The target is an anti-anti-sigma factor from Pseudomonas, with the sequence: MIAFERVGERLQAAVHTELTIYQVAELHSAASPWLAQPCDWALDLDEVPEIDGAGLQWLLHLYHQLRASGHALSVTQASACVAEAMRLCPTALASPACP

The starting binder is a nanobody, numbered sequentially along its chain: EVQLVESGGGLVQPGGSLTLSCAASGFTVSSNTMAWYRQAPGKKRELVAGINSMGNTNYMDSVKGRFTISRDNAKNSVYLQMNSLRAEDTAVYYCAAFLYSGRIRSYWGQGTLVTVSS

Folding the sequences together gives this model.
């Protein structure tokens, strides 16, 4: 499940399921109404129990889609497995574009 | 205080039906994302069904057409109607709420056991 809460000019988002090939289509479907009315995202991944390459590609896709609309994606927290995956497979999400 | 209390689990034969209930207190169900998860022995916990604050629902593929998530705002409760039950639906079912207080946090009930067996 991905949960959303608009807080001021930012969208708070939290993922409570695997970031894997089996889940990314459903996650994107849930996210698409919010991407149609874009703002900056604060994405909390602290409770993600598993991640694979499809999950990382989905996060990268989210980042690029928001950037294309002039908005930022910030990963505010990451579970141990997400943090390890991001460290081992550097992505634009961990890029120098974030302070 | 946030509380979620599941009920309605039990023993049922294949092809049977059950309704799970989740009574919530300390927050408003209709304003938040609610979900049902399940965990079978030796398996990871998995999302079964969810309903967001706008009323949009989602389901795992294996339960689509058989399970229905709903809510009753007057009773501040969430339900899972389970029809055409199969042996592989045997699990502990958990009600979950995702509430914002500085960050989105997950809250979980104790779970209710559903056993599908002849």
């Amino acid at each position: 499940m991905i949960a959303f809460e608009r807080v001021g000019e930012r969208l708070q988002a939290a993922v409570h399921t695997e970031l894997t090939i089996y889940q990314v289509a459903e996650l994107h479907s849930a996210a698409s109404p919010w991407l149609a009315q874009p703002c900056d995202w604060a994405l909390d991944l602290d409770e993600v129990p598993e991640i694979d390459g499809a999950g990382l590609q989905w996060l990268l896709h989210l980042y690029h889609q928001l950037r294309a609309s002039g908005h930022a994606l910030s990963v505010t927290q990451a579970s141990a497995c997400v943090a390890e995956a991001m460290r081992l497979c550097p992505t634009a999400l961990a890029s120098p574009a974030c302070p | 205080e946030v509380q979620l209390v599941e009920s309605g689990g039990g023993l049922v034969q294949p092809g049977g039906s059950l309704t799970l209930s989740c009574a919530a207190s300390g927050f408003t169900v209709s304003s938040n994302t609610m979900a049902w998860y399940r965990q079978a022995p030796g398996k990871k916990r998995e999302l079964v069904a969810g309903i967001n604050s706008m009323g949009n629902t989602n389901y795992m593929d294996s339960v689509k057409g058989r399970f229905t998530i709903s809510r009753d705002n007057a009773k501040n409760s969430v339900y899972l109607q389970m029809n055409s039950l199969r042996a592989e639906d045997t699990a502990v079912y958990y009600c979950a709420a995702f509430l914002y207080s500085g960050r989105i946090r997950s809250y979980w009930g104790q779970g209710t056991l559903v056993t599908v067996s002849s």

Every structure and outcome described here is computed, and none rests on a binding measurement.

The first design substitutes N to Q at position 52, in the binder's CDR2, and its predicted affinity is higher than that of the starting nanobody. N52 has no stable contact with the target, whereas Q52 hydrogen bonds to the backbone of target I2 and lies against target F4. Glutamine carries the same amide one methylene further out, which probably gives it the reach to meet this strand. Elsewhere, binder M54 gains contact with target P33, and binder S106 loses its hydrogen bond to target E47. Q52 is carried forward.

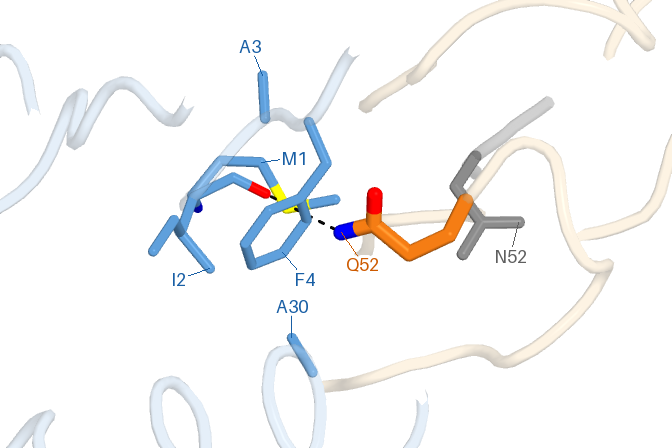
N to Q at position 52, with the old side chain in gray, the new one in orange and target residues, including I2 and F4, in blue. These views use one predicted model apiece and draw its polar contacts as dashes; a bond that most other predictions lack is treated as absent in the text.

With R to P at position 103, in CDR3, the binder is predicted to bind more weakly than the best design so far. R103 forms salt bridges with target D44 and D46 and a hydrogen bond with target Q77, and proline replaces none of these. Binder K44 also loses a salt bridge to target E18, and binder Q52 its contact with target F4. Removing a positive charge from an acidic patch is the likely cost, although proline may also constrain the loop. Arginine is retained.

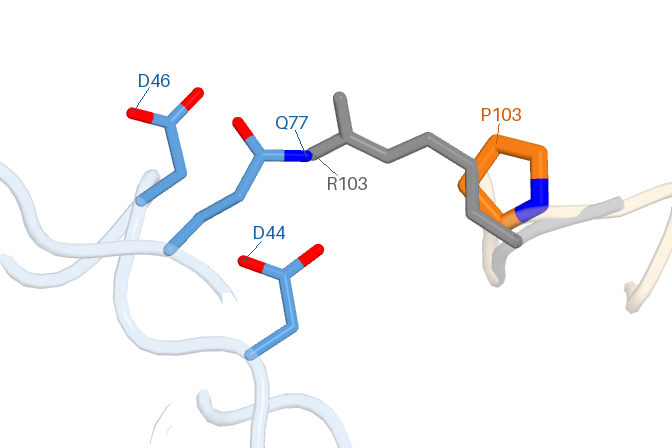
R to P at position 103, with target D44, D46 and Q77.

Substituting S to G at position 106, also in CDR3, leaves predicted affinity about the same. Either residue only grazes target H16, so the serine hydroxyl appears to contribute little in this setting. New contacts form between binder A35 and target M1 and between binder N58 and target E26, while the salt bridge from binder K44 to target E18 disappears. These shifts bring no net advantage, and serine stays.

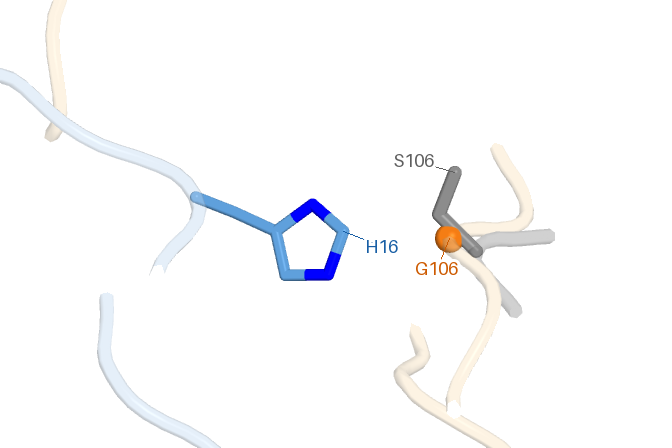
S to G at position 106, with target H16.

The calculation is similarly indifferent to M to L at position 54, in CDR2. Methionine rests against P33 and W34 on a target helix. Leucine keeps only the contact with W34, while binder N56 gains a hydrogen bond to the backbone of target A30. A hydrophobic side chain of similar size thus seems an adequate replacement, but the substitution is not adopted.

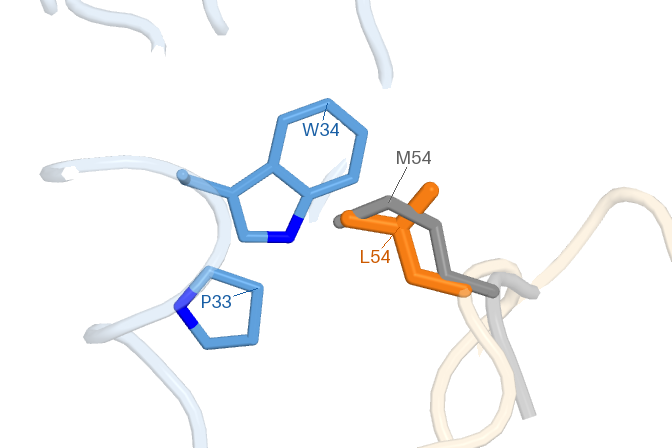
M to L at position 54, with target P33 and W34.

A design with Q to E at position 52 has much lower predicted affinity. Glutamate still touches target F4, but the hydrogen bond to the backbone of target I2 is gone. The two side chains are nearly identical in shape, which points to chemistry as the cause: the glutamine amide can donate a hydrogen bond to a backbone carbonyl, and a carboxylate cannot. Placing a charge against a nonpolar surface probably adds to the penalty. The best design so far keeps Q52.

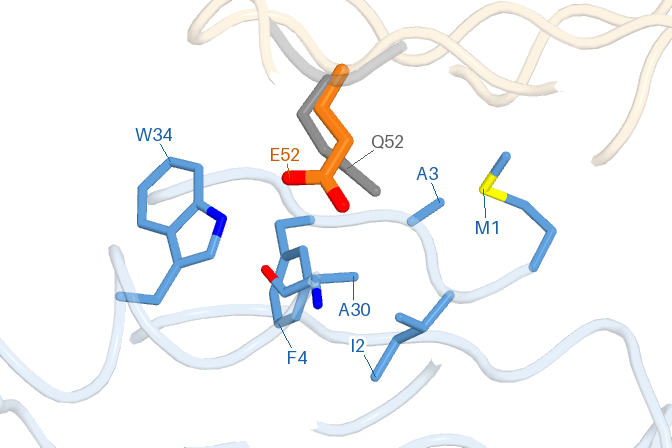
Q to E at position 52, with target M1 to F4, A30 and W34.

When the substitution is Q to W at position 52, the binder is predicted to bind much more tightly. Tryptophan preserves the hydrogen bond to the backbone of target I2 and the contact with F4, and it also reaches target M1, A30 and W34. The indole seems to suit this site because it combines an NH donor with a broad nonpolar face that spans strand and helix. Binder N56 gains a hydrogen bond to the backbone of target A30, and the backbone of binder Y100 gains one to target E5, while binder Y37 loses its bond to the backbone of target H16. This becomes the best design so far, and W52 is carried forward.

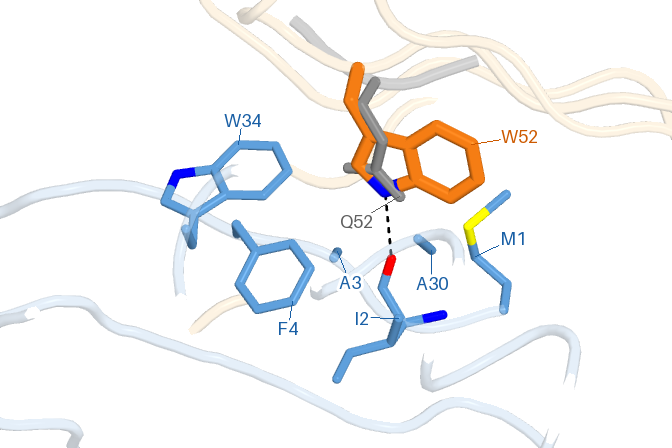
Q to W at position 52, with target M1 to F4, A30 and W34.

In CDR1, T to L at position 33 is strongly disfavored relative to the W52 design. Threonine sits against target M1 and A3 and hydrogen bonds to the backbone of target F4. The leucine variant cannot be placed reliably on the target, so its contacts are unknown. Leucine is larger and has no hydroxyl, and it plausibly fits poorly where the binder closely approaches the target strand. T33 is kept.

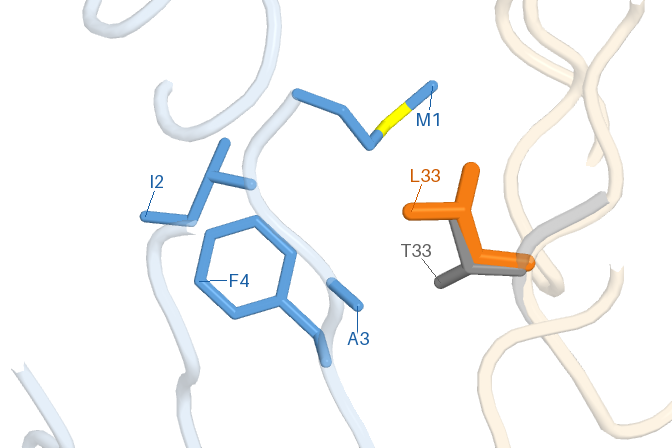
T to L at position 33, with the variant laid onto the earlier design's pose beside target M1 to F4.

The modelled interface deteriorates sharply with Y to T at position 100, in CDR3. Tyrosine lies across target E5, V7 and Q12, with its backbone hydrogen bonded to E5. Threonine touches target A3, F4, E5 and Q12 and hydrogen bonds to E5 and Q12, but no longer reaches V7. The surroundings also rearrange: binder R105 pairs with target D44 and D46, and the backbone of binder L99 bonds to target H16. Meanwhile, binder W52, F98 and R103 lose their contacts with target W34, A3 and D44, respectively. The new polar interactions apparently do not make up for the missing ring and the disturbed packing, and tyrosine remains.

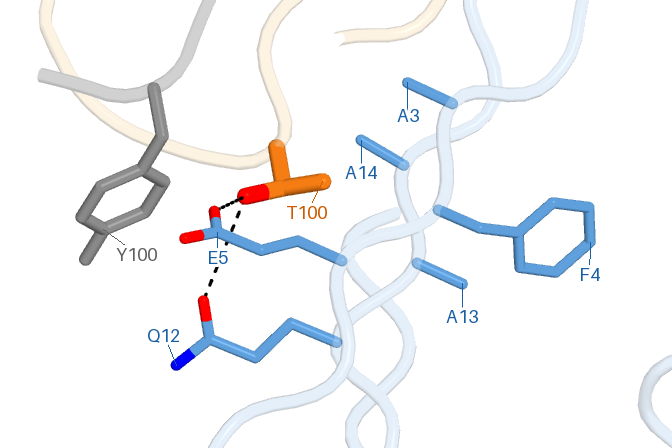
Y to T at position 100, with the old binder laid onto the new pose and target residues including A3, F4, E5 and Q12.

Predicted affinity is also far lower for F to I at position 98, in CDR3. The phenyl ring contacts target M1, A3 and H16, whereas the isoleucine variant yields no trustworthy model of the complex. Hydrophobicity alone seems insufficient here, perhaps because a shorter, branched side chain cannot cover the same surface as a flat ring. The substitution is discarded.

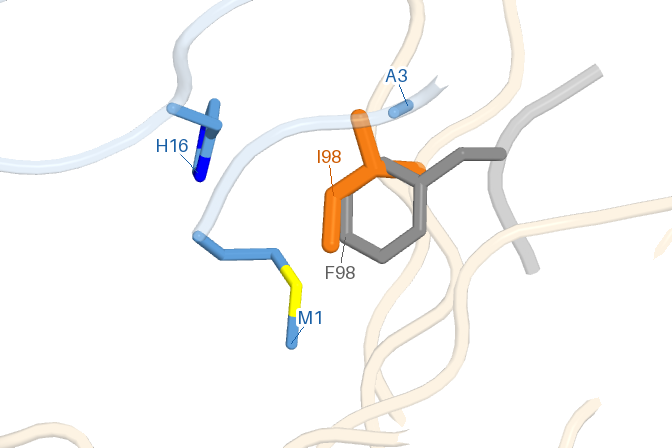
F to I at position 98, with target M1, A3 and H16.

The design carrying N to D at position 58, in CDR2, is predicted to bind much more weakly. Asparagine hydrogen bonds to the backbone of target E26, and with aspartate the binding geometry becomes uncertain. Aspartate lacks the amide donor and would bring a negative charge toward E26, which already has binder D61 nearby. Either effect could account for the result, and N58 is retained.

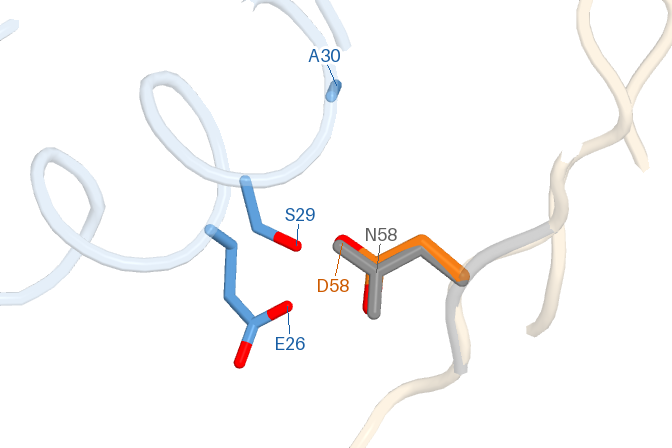
N to D at position 58, with the variant laid onto the earlier design's pose beside target E26, S29 and A30.

The calculation heavily disfavors G to L at position 50, also in CDR2. Glycine makes only glancing contact with target M1, and no dependable arrangement emerges for the leucine variant. The probable explanation is lack of room, since target M1 is already surrounded by binder T33, L47, W52 and F98. A residue with almost no contacts may therefore matter for the space it leaves. Glycine stays.

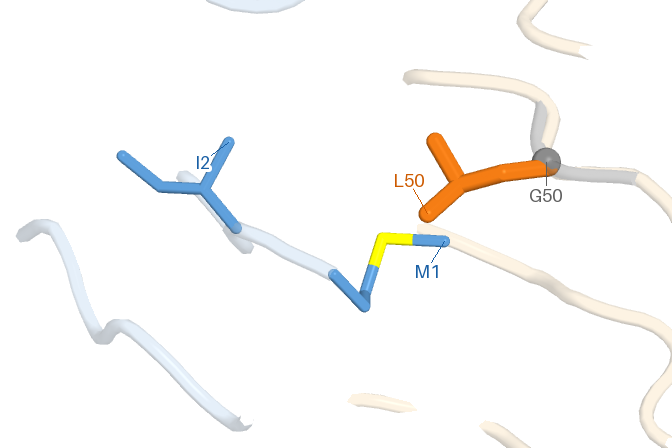
G to L at position 50, with the variant laid onto the earlier design's pose beside target M1 and I2.

Substituting R to E at position 103 gives a far lower predicted affinity. In the best design so far, arginine pairs with target D44 and D46. The glutamate variant has no well-defined position on the target, but in the earlier geometry its carboxylate would face both aspartates and presumably be repelled. Together with the proline design, this suggests that the site needs a positive charge, and R103 is kept.

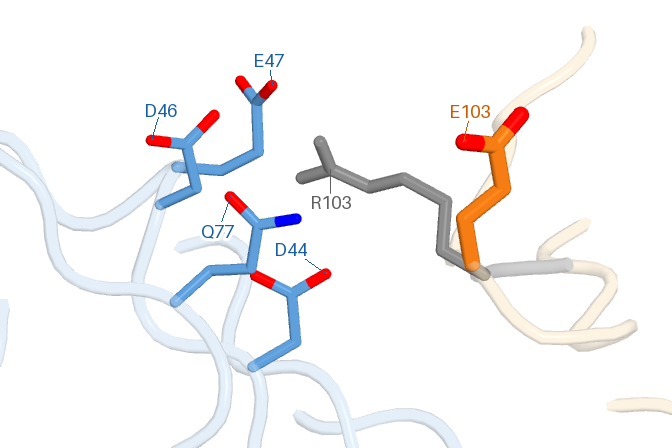
R to E at position 103, with the variant laid onto the earlier design's pose beside target D44, D46, E47 and Q77.

With Y to R at position 100, the modelled interface deteriorates greatly. Arginine forms a salt bridge with target E5 and a hydrogen bond with target Q12, but gives up the tyrosine's packing across E5, V7 and Q12 and its backbone bond to E5. Binder T33 also loses contact with target M1, and binder K44 with target E18. As with threonine, polar side-chain bonds appear to be a poor exchange for an aromatic ring on these strands, even when the charges are complementary. Y100 remains.

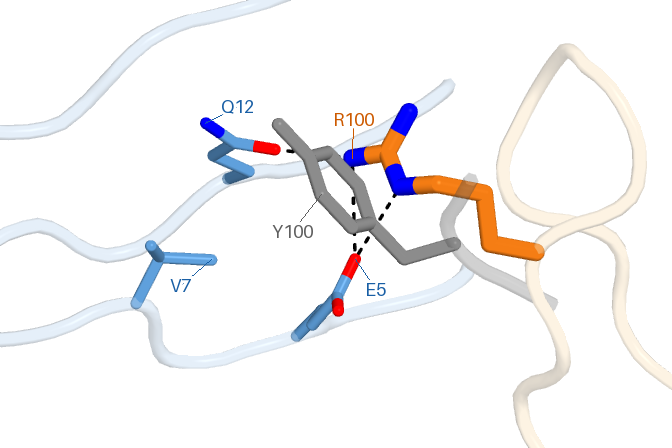
Y to R at position 100, with target E5, V7 and Q12.

In CDR2, N to V at position 56 produces a design predicted to bind far more weakly. Asparagine hydrogen bonds to the backbone of target A30 and leans on target P33. The valine complex is too uncertain for contacts to be assigned. Valine cannot make a side-chain hydrogen bond, and its branching may be awkward so close to the helix. The substitution is not carried forward.

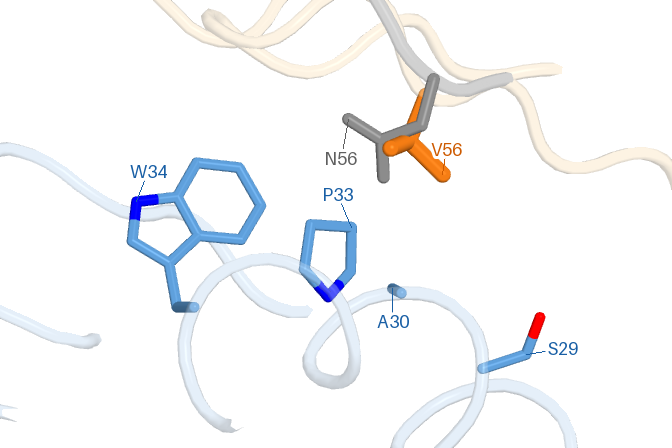
N to V at position 56, with the variant laid onto the earlier design's pose beside target S29, A30, P33 and W34.

Predicted affinity is much lower after M to Y at position 54. Methionine fits against target P33 and W34, while the tyrosine variant has no reliably modelled binding mode. Leucine is tolerated here, albeit alongside binder Q52, so methionine itself may not be essential. More likely the rigid, bulkier ring or its hydroxyl is difficult to accommodate. M54 is retained.

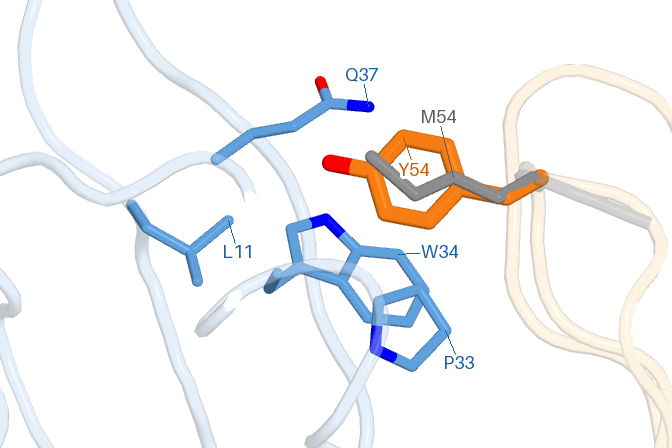
M to Y at position 54, with the variant laid onto the earlier design's pose beside target L11, P33, W34 and Q37.

A design with F to S at position 98 is strongly disfavored by the calculation. Its placement on the target is unresolved, but a small polar side chain is unlikely to replace the ring's contacts with target M1, A3 and H16. That serine and isoleucine both fare so poorly suggests a need for the size and shape of phenylalanine, which is kept.

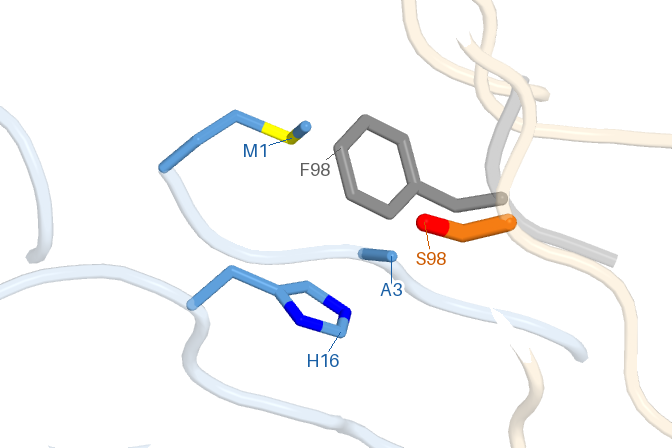
F to S at position 98, with target M1, A3 and H16.

The best design overall differs from the start only by N to W at position 52. It is predicted to bind much more tightly than the starting nanobody, and its interface is modelled with confidence.

Its sequence is: EVQLVESGGGLVQPGGSLTLSCAASGFTVSSNTMAWYRQAPGKKRELVAGIWSMGNTNYMDSVKGRFTISRDNAKNSVYLQMNSLRAEDTAVYYCAAFLYSGRIRSYWGQGTLVTVSS

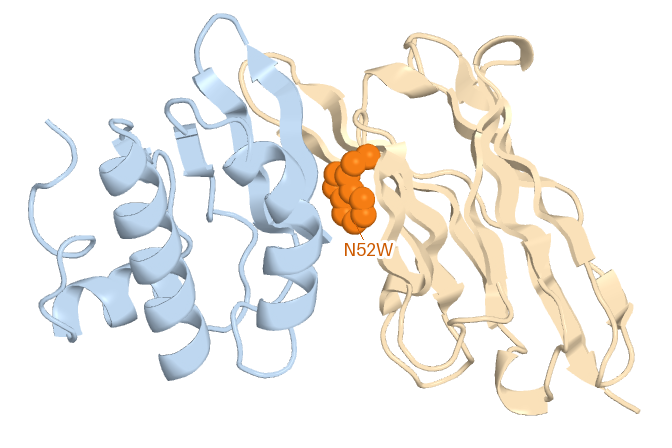
The final complex, with the target in pale blue, the binder in pale orange and the substituted side chain, W52, as orange spheres.

Against this target, the predictions favor a binder that covers the N-terminal strand and the neighboring helix with closely fitting side chains while hydrogen bonding to their backbones. Binder position 52 does best with a large aromatic residue that can also donate a hydrogen bond, with tryptophan ranking above glutamine, and glutamine above asparagine and glutamate. Aromatic rings are also preferred at binder positions 98 and 100, the first over target M1, A3 and H16 and the second over target E5, V7 and Q12. Compact polar residues at binder T33, N56 and N58 supply bonds to the target backbone, and binder R103 supplies a positive charge opposite target D44 and D46. Binder position 54 accepts a medium-sized hydrophobic residue, and position 106 either serine or glycine. Packing by binder L47 and I104 and salt bridges from binder K44 and K64 complete the modelled interface, although no substitution tests them.

The predictions disfavor negative charge at binder positions 52, 58 and 103, proline at 103, added bulk at 33, 50 and 54, and loss of the amide at 56. They also disfavor giving up the aromatic ring at 98 or 100, even where the replacement gains hydrogen bonds or a salt bridge.